# An Acidic Strand and Its Neighbours: A Nanobody on the Pilus Assembly Protein PilZ

Asp74 was the most heavily engaged residue of this site. It sat in a strand of the target, the pilus assembly protein PilZ from Myxococcia, and four residues of the starting binder met it. Arg30 lay against it, Lys53 formed a salt bridge with it, and Thr31 and Pro100 reached it with backbone hydrogen bonds. PilZ domains are best known as bacterial sensors of the messenger cyclic di-GMP.

The target sequence, possibly one domain of the whole protein, was: MGDRRDSPRIPLALLVRYPEVGGSFEERGGDVGLGGVYFEERFEPQGAGVELRFKLPTLQEEVRCLGEILRVSDEGEGVFGVHARFEELPSETERALARFIDDNELSRS

The binder was a nanobody, a single antibody domain that meets its target mainly through three loops, CDR1 to CDR3. Its residues are numbered here in sequence along the chain, not by an antibody scheme. The starting sequence was: QVQLVESGGGPVEAGGSLRLSCAASGRTFRTAVMAWFRQAPGKEREFLSVLLKSGKILSIADSVKGRFTMSRDPAKITVYLQMNGLKPEDTAVYYCAASPEYYVAGVPNPSSYDDWGQGTQVTVSS

Computed backbone of the complex, before any changes:
């Protein structure tokens, strides 16, 4: 269950907001990989989009992007797992993300 | 596995109404979505509606929008399909389905659902 990932994922605090709800960005625990993020929620997202903000040590500017919610799972005890892929990232951001993941190679061992 | 039992089908005259029920048992505590499908003779299963655990309808098929409404009883692990303005072309076996997870793009696809009931027949006469 926890290790069915096909690519490395690094724990990272994420700020999330939903276009259909608006309001403030809220912090969620999760992880980031080359193609997207996973995070835990207290509710099932109502739409297919999520706005994401996070900091990488390999990039000066905060990453701000849109994600497409691909999968939602009931993890029990009121927790829902949300998987989203990045819709579009600038090339410099993609490279910084790849470096971040490489720097944290321990997640691949 | 979740076990699902549909009920409430039967004969009804065109223009009439029926309310179908789907009672769930087993491991229902991990059920992210529940859905209704139907299958007319010789046709593929047709998606009708899907409901989140919160009670919100995530999606409903255009063919039944405005006539069919999905809901749930928060005190029970039971979902309903209220069918109004029934037409002869609504004649089909109606199925309840459930899954502990869902792929957003895959919601209308029957293969996205782990558990199915045996169905209840609805027959709409002219």
């Amino acid at each position: 269950m926890g290790d069915r990932r096909d690519s490395p994922r690094i724990p990272l605090a994420l700020l999330v907001r939903y276009p259909e709800v608006g309001g403030s960005f809220e912090e969620r625990g999760g992880d980031v990989g080359l193609g997207g993020v996973y995070f835990e929620e207290r509710f099932e997202p109502q739409g297919a989009g999520v706005e994401l903000r996070f900091k990488l040590p390999t990039l000066q500017e905060e990453v701000r992007c849109l994600g497409e919610i691909l999968r939602v799972s009931d993890e029990g005890e009121g927790v829902f797992g949300v998987h989203a892929r990045f819709e579009e990232l600038p090339s410099e951001t993609e490279r910084a993300l790849a470096r971040f993941i490489d720097d944290n190679e321990l997640s691949r061992s | 596995q979740v076990q699902l039992v549909e009920s409430g089908g039967g004969p009804v005259e065109a223009g009439g109404s029926l309310r179908l029920s789907c009672a769930a048992s087993g491991r229902t505590f991990r059920t992210a979505v529940m859905a209704w499908f139907r299958q007319a003779p010789g046709k593929e299963r047709e998606f009708l509606s899907v409901l989140l655990k919160s009670g919100k309808i995530l999606s409903i098929a255009d063919s039944v929008k405005g006539r069919f409404t999905m809901s749930r009883d928060p005190a029970k692990i039971t979902v309903y399909l209220q069918m109004n303005g029934l037409k002869p072309e609504d004649t089909a076996v109606y199925y309840c389905a459930a899954s502990p997870e869902y792929y957003v793009a895959g919601v209308p696809n029957p293969s996205s659902y782990d558990d199915w009931g045996q169905g209840t027949q609805v027959t709409v006469s002219s």

Every structure and every verdict on binding below was computed, not measured at the bench.

Around Asp74, CDR3 supplied most of the interface. Pro100, Tyr102 and Val104 made backbone-to-backbone hydrogen bonds with the target's Asp74, Val72 and Leu70. Between them, Glu101 formed a salt bridge with the target's Arg71 and lay against Ser73, while Tyr103 covered Arg71. Val104 also rested on Ile69. In CDR2, Leu52 sat against the target's Glu44, the backbone of Lys53 hydrogen-bonded to Glu44, and Lys56 engaged Gln46. Each mutant below is compared with the parent, the best design at that point.

## Leu58→Thr

Leu58, in CDR2, made only slight contact with the target's Gln46. The replacement put a smaller, more polar side chain there.

With Leu58→Thr, the binder was predicted to hold the target less firmly, and the parent was kept. The threonine could not be placed with confidence. So slight an original contact does not explain the loss.

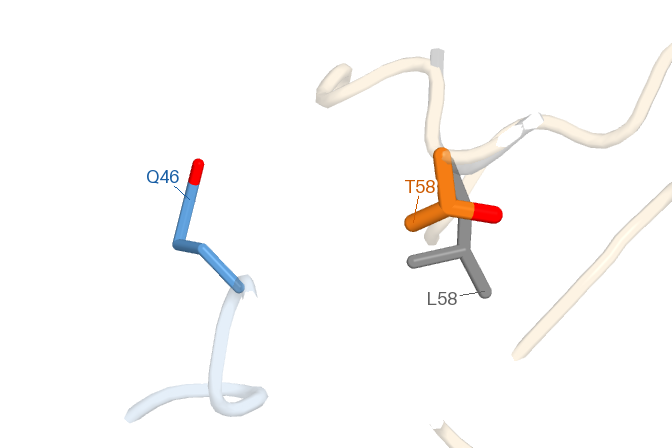
Leu58→Thr laid onto the parent's pose, with the old side chain in gray, the new one in orange and the target's Gln46 in blue. These views use one predicted model apiece and draw its polar contacts as dashes; a bond that most other predictions lack is treated as absent in the text.

## Arg30→Asn

Arg30, in CDR1, lay against the target's Asp74. Asparagine is shorter and carries no charge.

Here is what Arg30→Asn was predicted to do to this binder: it lowered affinity. The parent stayed in place. The model gave no reliable position for Asn30. Losing a positive charge beside an acidic residue is a likely reason.

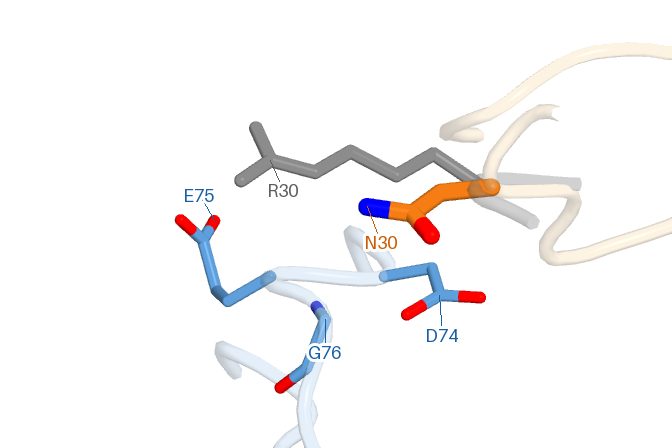
Arg30→Asn beside the target's Asp74, Glu75 and Gly76.

## Ala32→Asn with Leu52→Phe

This mutant carried two replacements. Ala32, in CDR1, grazed the target's Glu44 and Asp74, and Leu52, in CDR2, sat against Glu44. Both new side chains were larger.

Ala32→Asn and Leu52→Phe together made what was predicted to be a far poorer binder than the parent, which was retained. Neither new residue had a trustworthy position. Added bulk may have been poorly tolerated, but the pair cannot show which replacement did the harm.

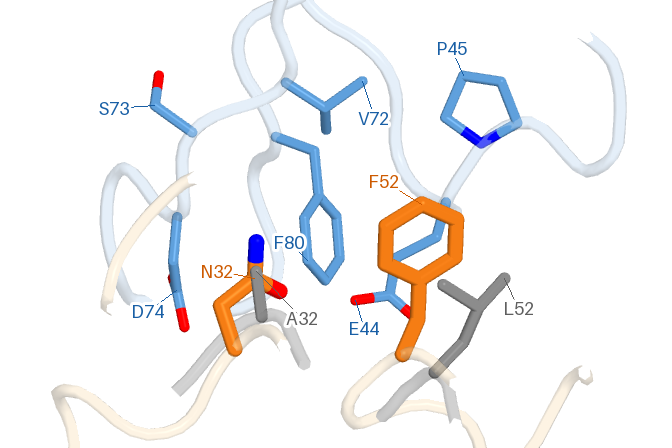
Ala32→Asn and Leu52→Phe near the target's Glu44, Pro45, Val72, Ser73, Asp74 and Phe80.

## Ala32→Arg

Here position 32 was changed alone. The small alanine, with its light touch on the target's Glu44 and Asp74, gave way to a long, positively charged arginine.

With Ala32→Arg, the binder was predicted to hold the target much less firmly, and the parent carried on. The arginine's position was uncertain. Its charge might have seemed suited to two acidic neighbours, so its size is the likelier problem.

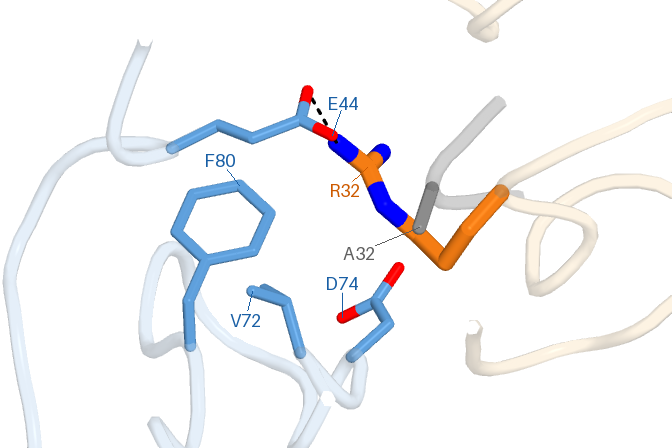
Ala32→Arg near the target's Glu44, Val72, Asp74 and Phe80.

## Tyr102→Met

Tyr102, in CDR3, met the target's Val72 in two ways: its side chain lay against the valine, and its backbone hydrogen-bonded to the valine's backbone. Methionine is also largely hydrophobic, but has no aromatic ring or hydroxyl.

Here is what Tyr102→Met was predicted to do to this binder: it lowered affinity by a large margin. The parent was unchanged. Met102 had no dependable placement. The loss of the aromatic ring is a plausible cause.

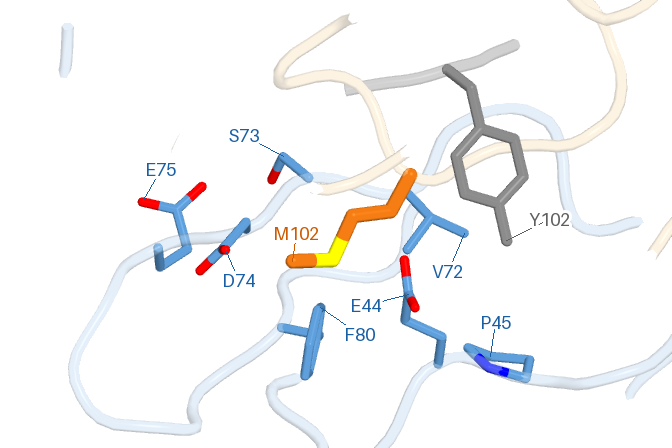
Tyr102→Met laid onto the parent's pose, with the target's Glu44, Pro45, Val72, Ser73, Asp74, Glu75 and Phe80.

## Ala105→Arg

Ala105, near the end of the CDR3 contact stretch, had no steady contact with the target. Arginine brought length and a positive charge.

Ala105→Arg in the binder was predicted to give a better binder than the parent, and it became the new parent. Arg105 formed a salt bridge with the target's Glu68, and the neighbouring Val104 now also rested on Ala48. The pairing of opposite charges probably accounts for much of the gain.

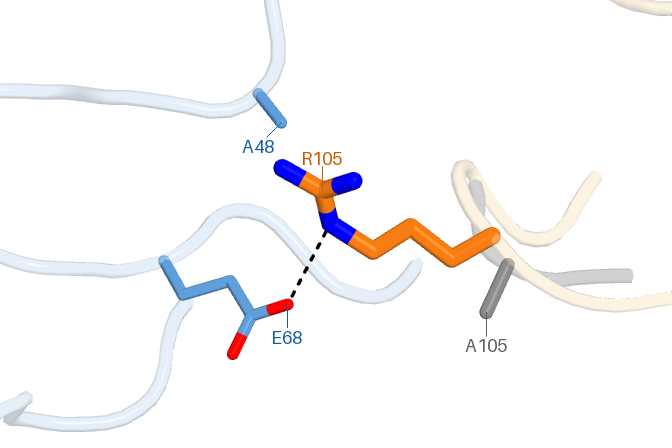
Ala105→Arg with the target's Ala48 and Glu68.

## Ser54→Gly

On the parent carrying Arg105, the next change fell in CDR2. Ser54 lightly touched the target's Glu44 and Gln46, and glycine removed its side chain.

With Ser54→Gly, the binder was predicted to hold the target less firmly, so the parent was kept. Gly54 still brushed Glu44 but no longer reached Gln46. Loss of the small polar side chain may have contributed.

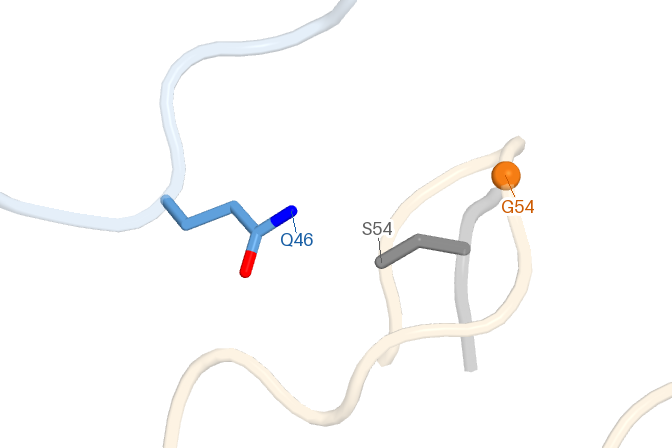
Ser54→Gly beside the target's Gln46.

## Lys53→Tyr

Lys53, in CDR2, made two contacts: a backbone hydrogen bond to the target's Glu44 and a side-chain salt bridge with Asp74. Tyrosine could offer an aromatic ring, but no positive charge.

Here is what Lys53→Tyr was predicted to do to this binder: it lowered affinity severely. The parent remained. Tyr53 could not be positioned reliably. Without the lysine's charge, the salt bridge to Asp74 was no longer possible, which is the likeliest reason.

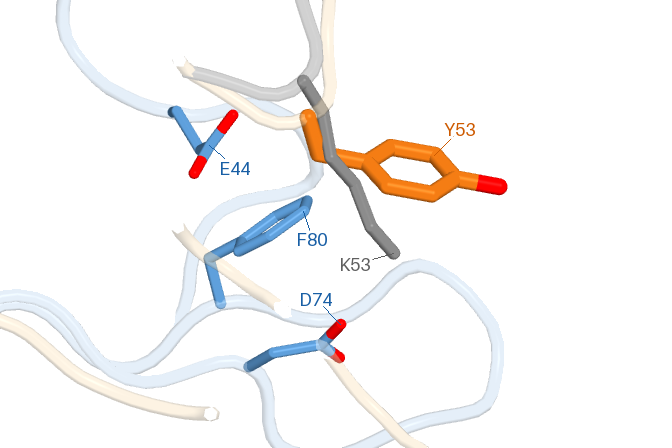
Lys53→Tyr near the target's Glu44, Asp74 and Phe80.

## Arg30→Trp

In the current parent, Arg30 lay against both Asp74 and Glu75 of the target, and its side chain hydrogen-bonded to the backbone of Glu75. Tryptophan exchanged that charge for a large aromatic surface.

Arg30→Trp in the binder was predicted to give a far poorer binder than the parent, which stood. No confident position emerged for Trp30. As with asparagine earlier, the positive charge facing an acidic patch was gone, and that probably mattered.

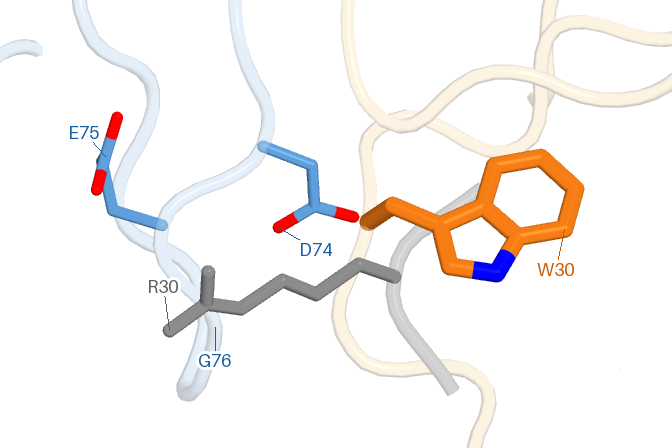
Arg30→Trp beside the target's Asp74, Glu75 and Gly76.

## Tyr102→Met, with Arg105 present

The same replacement was now tried on the parent carrying Arg105. There Tyr102 lay against the target's Glu44 as well as Val72, and kept its backbone pairing with Val72.

With Tyr102→Met, the binder was again predicted to hold the target much less firmly, and the parent was retained. Met102 was once more without a settled position. The repeat supports the same inference, that the aromatic ring is valuable here.

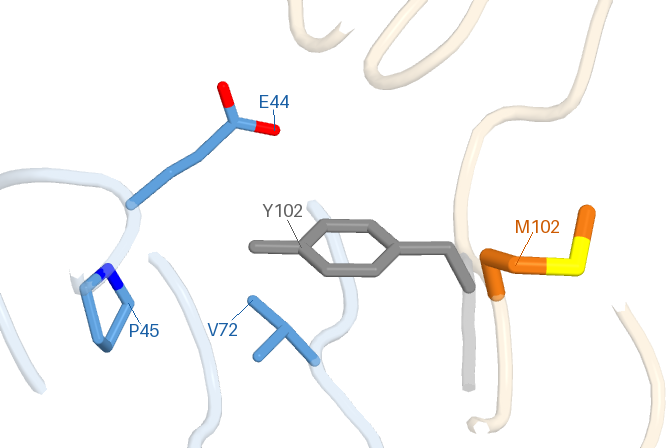
Tyr102→Met laid onto the parent's pose, with the target's Glu44, Pro45 and Val72.

## Arg30→Asn with Ala32→Ile

Two CDR1 residues changed together. Arg30 engaged the target's Asp74 and Glu75, as before, and Ala32 made light contact with Glu44 and Asp74. The mutant lost a charge at one position and gained hydrophobic bulk at the other.

Here is what Arg30→Asn and Ala32→Ile were jointly predicted to do to this binder: they lowered affinity greatly. The parent was not replaced. Neither new side chain was placed with confidence. The lost charge and the added size may both have counted, but this mutant does not separate them.

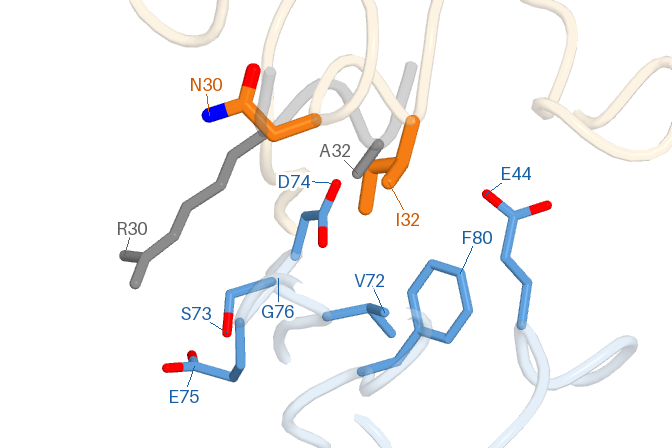
Arg30→Asn and Ala32→Ile near the target's Glu44, Val72, Ser73, Asp74, Glu75, Gly76 and Phe80.

## Pro100→Gly

Pro100, in CDR3, paired backbone to backbone with the target's Asp74. Glycine removed the proline's ring.

Pro100→Gly in the binder was predicted to give a far poorer binder than the parent, which was kept. Gly100 had no reliable pose. The contacts leave the size of this loss unexplained, since the recorded bond came from the backbone and not the side chain.

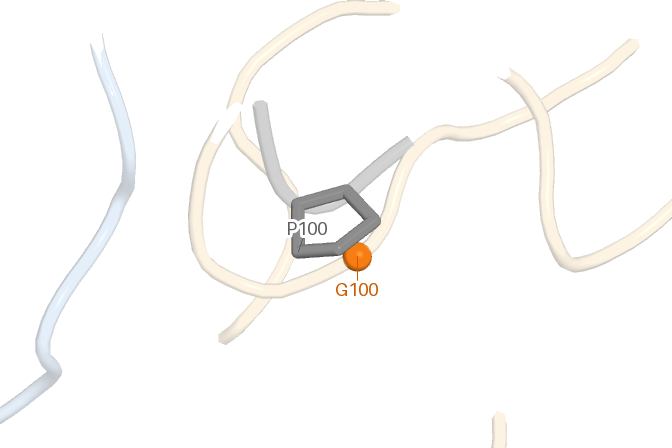
Pro100→Gly laid onto the parent's pose, with no target residue close enough to be drawn.

## Tyr103→Arg

Tyr103, in CDR3, lay over the target's Arg71. The replacement set an arginine in its place.

With Tyr103→Arg, the binder was predicted to hold the target far less firmly, and the parent stayed. Arg103 could not be placed dependably. Bringing one positive charge towards another, while giving up an aromatic ring, is a probable reason.

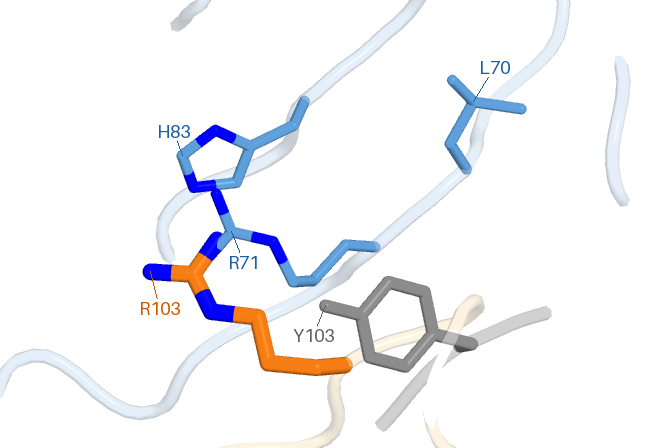
Tyr103→Arg laid onto the parent's pose, with the target's Leu70, Arg71 and His83.

## Ser54→Val

Position 54 was revisited. Its serine touched the target's Glu44 and Gln46 only lightly, and valine made the side chain bulkier and nonpolar.

Here is what Ser54→Val was predicted to do to this binder: it lowered affinity sharply. The parent was unaltered. Val54 kept the same light touches, but elsewhere Val104 lost its contact with the target's Ala48, and Arg105 came close to the like-charged Arg85. Those distant shifts may explain the loss better than anything at position 54 itself.

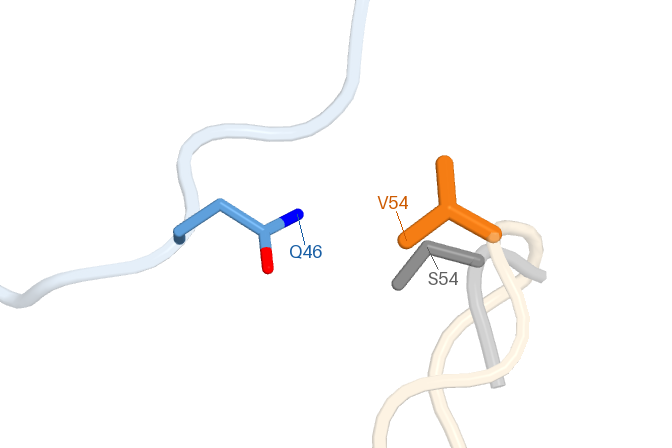
Ser54→Val beside the target's Gln46.

## Phe29→Ser with Ser112→Asn

Another pair followed. Phe29, in CDR1, lightly touched the target's Asp74, while Ser112, in CDR3, had no steady contact. Serine was smaller and more polar than phenylalanine; asparagine was somewhat larger than serine.

Phe29→Ser and Ser112→Asn together were predicted to give a better binder than the parent, and both were carried forward. Ser29 touched Asp74 and Gly76 lightly, and Asn112 still met nothing steadily. These small differences do not explain the gain, nor can it be assigned to either replacement.

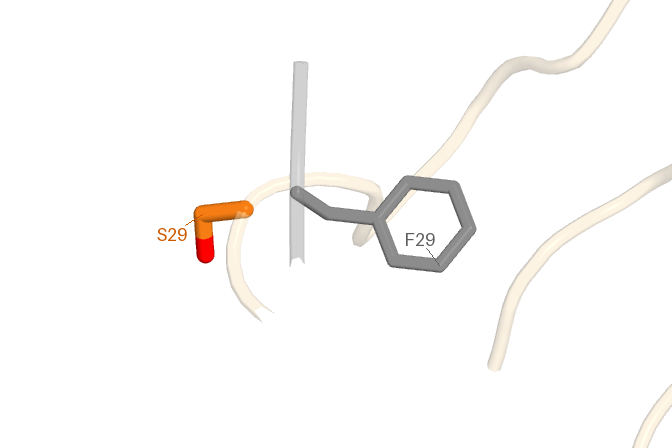
Phe29→Ser, from the mutant that also carried Ser112→Asn, with no target residue close enough to be drawn.

## Pro108→Ser

Pro108, in CDR3, had no steady contact with the target. Serine was smaller and polar.

With Pro108→Ser, the binder was predicted to hold the target more firmly, and this mutant became the parent. Ser108 made no steady contact either, so the interface offers no direct explanation.

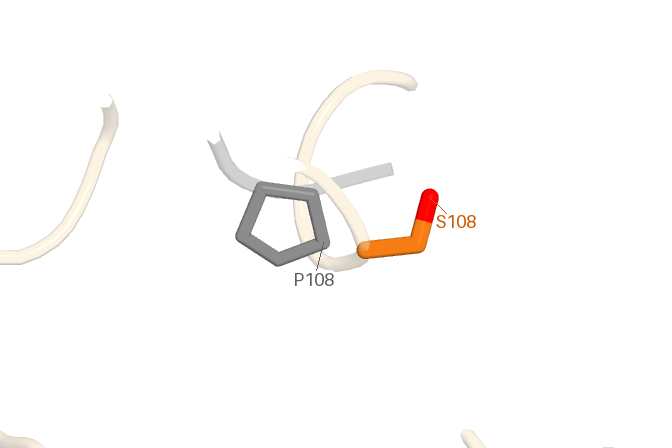
Pro108→Ser, with no target residue close enough to be drawn.

## Thr31→Ser with Leu58→Ile

Both changes were conservative. The backbone of Thr31, in CDR1, hydrogen-bonded to the target's Asp74, and Leu58, in CDR2, grazed Gln46.

Here is what Thr31→Ser and Leu58→Ile were together predicted to do to this binder: they lowered affinity by a wide margin. The parent held its place. Ser31 kept only a light touch on Asp74, without the hydrogen bond, and Ile58 lost steady contact. The missing bond is a likely contributor, though the two replacements cannot be judged separately.

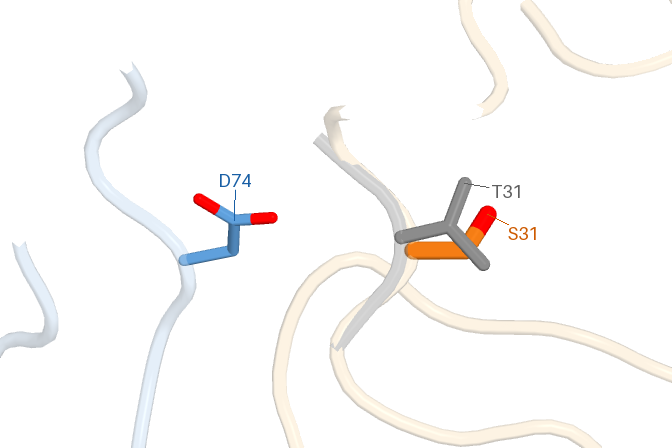
Thr31→Ser, from the mutant that also carried Leu58→Ile, beside the target's Asp74.

## Leu52→Ile

Leu52, in CDR2, sat against the target's Glu44. Isoleucine has the same size and greasy character, but branches differently.

Leu52→Ile in the binder was predicted to give a poorer binder than the parent, which was retained. Ile52 still lay against Glu44, but the backbone hydrogen bond from Thr31 to Asp74 disappeared. That indirect loss may be part of the reason.

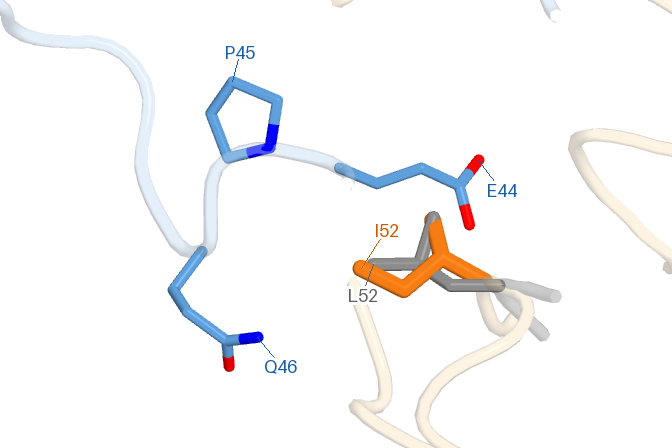
Leu52→Ile near the target's Glu44, Pro45 and Gln46.

## The best design

The best design was the parent carrying Ala105→Arg, Phe29→Ser, Ser112→Asn and Pro108→Ser. It was predicted to bind far better than the start, with a confidently modelled interface. Its sequence was: QVQLVESGGGPVEAGGSLRLSCAASGRTSRTAVMAWFRQAPGKEREFLSVLLKSGKILSIADSVKGRFTMSRDPAKITVYLQMNGLKPEDTAVYYCAASPEYYVRGVSNPSNYDDWGQGTQVTVSS

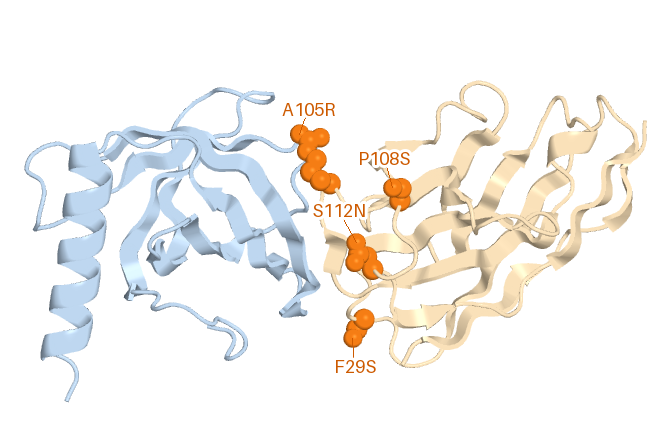
The whole final complex, with the target in pale blue, the binder in pale orange and the side chains that differ from the start as orange spheres.

## What this target wants from a binder

The predictions favor positive charge where the target is acidic, but only at particular positions. Arg30 suited Asp74 and Glu75, Lys53 suited Asp74, and Arg105 suited Glu68. Neither uncharged replacement at 30 was favored, nor was tyrosine at 53. Arginine also fared badly at 32, despite acidic neighbours, and at 103, beside the target's Arg71.

In CDR3, they favor keeping Pro100, Tyr102 and Tyr103, with aromatic side chains at the last two. Glu101 and Val104 were never replaced; their contacts suggest an acid facing Arg71 and a modest hydrophobic residue near Ala48, Ile69 and Leu70.

In the other loops, they favor alanine at 32, where every larger residue tried accompanied a large predicted loss, though only arginine was tested alone. Leucine was preferred to isoleucine at 52 and to threonine at 58. Serine at 54 did better than either glycine or valine. Thr31 is best kept for its backbone bond to Asp74, though its only replacement came as part of a pair.

Finally, residues without steady contacts still deserve attention. Serine at 108 was favored on its own, and serine at 29 with asparagine at 112 was favored as a pair, for reasons the contacts do not reveal. What the predictions advise against is removing charge opposite the acidic strand, placing arginine near Arg71, and adding bulk at position 32.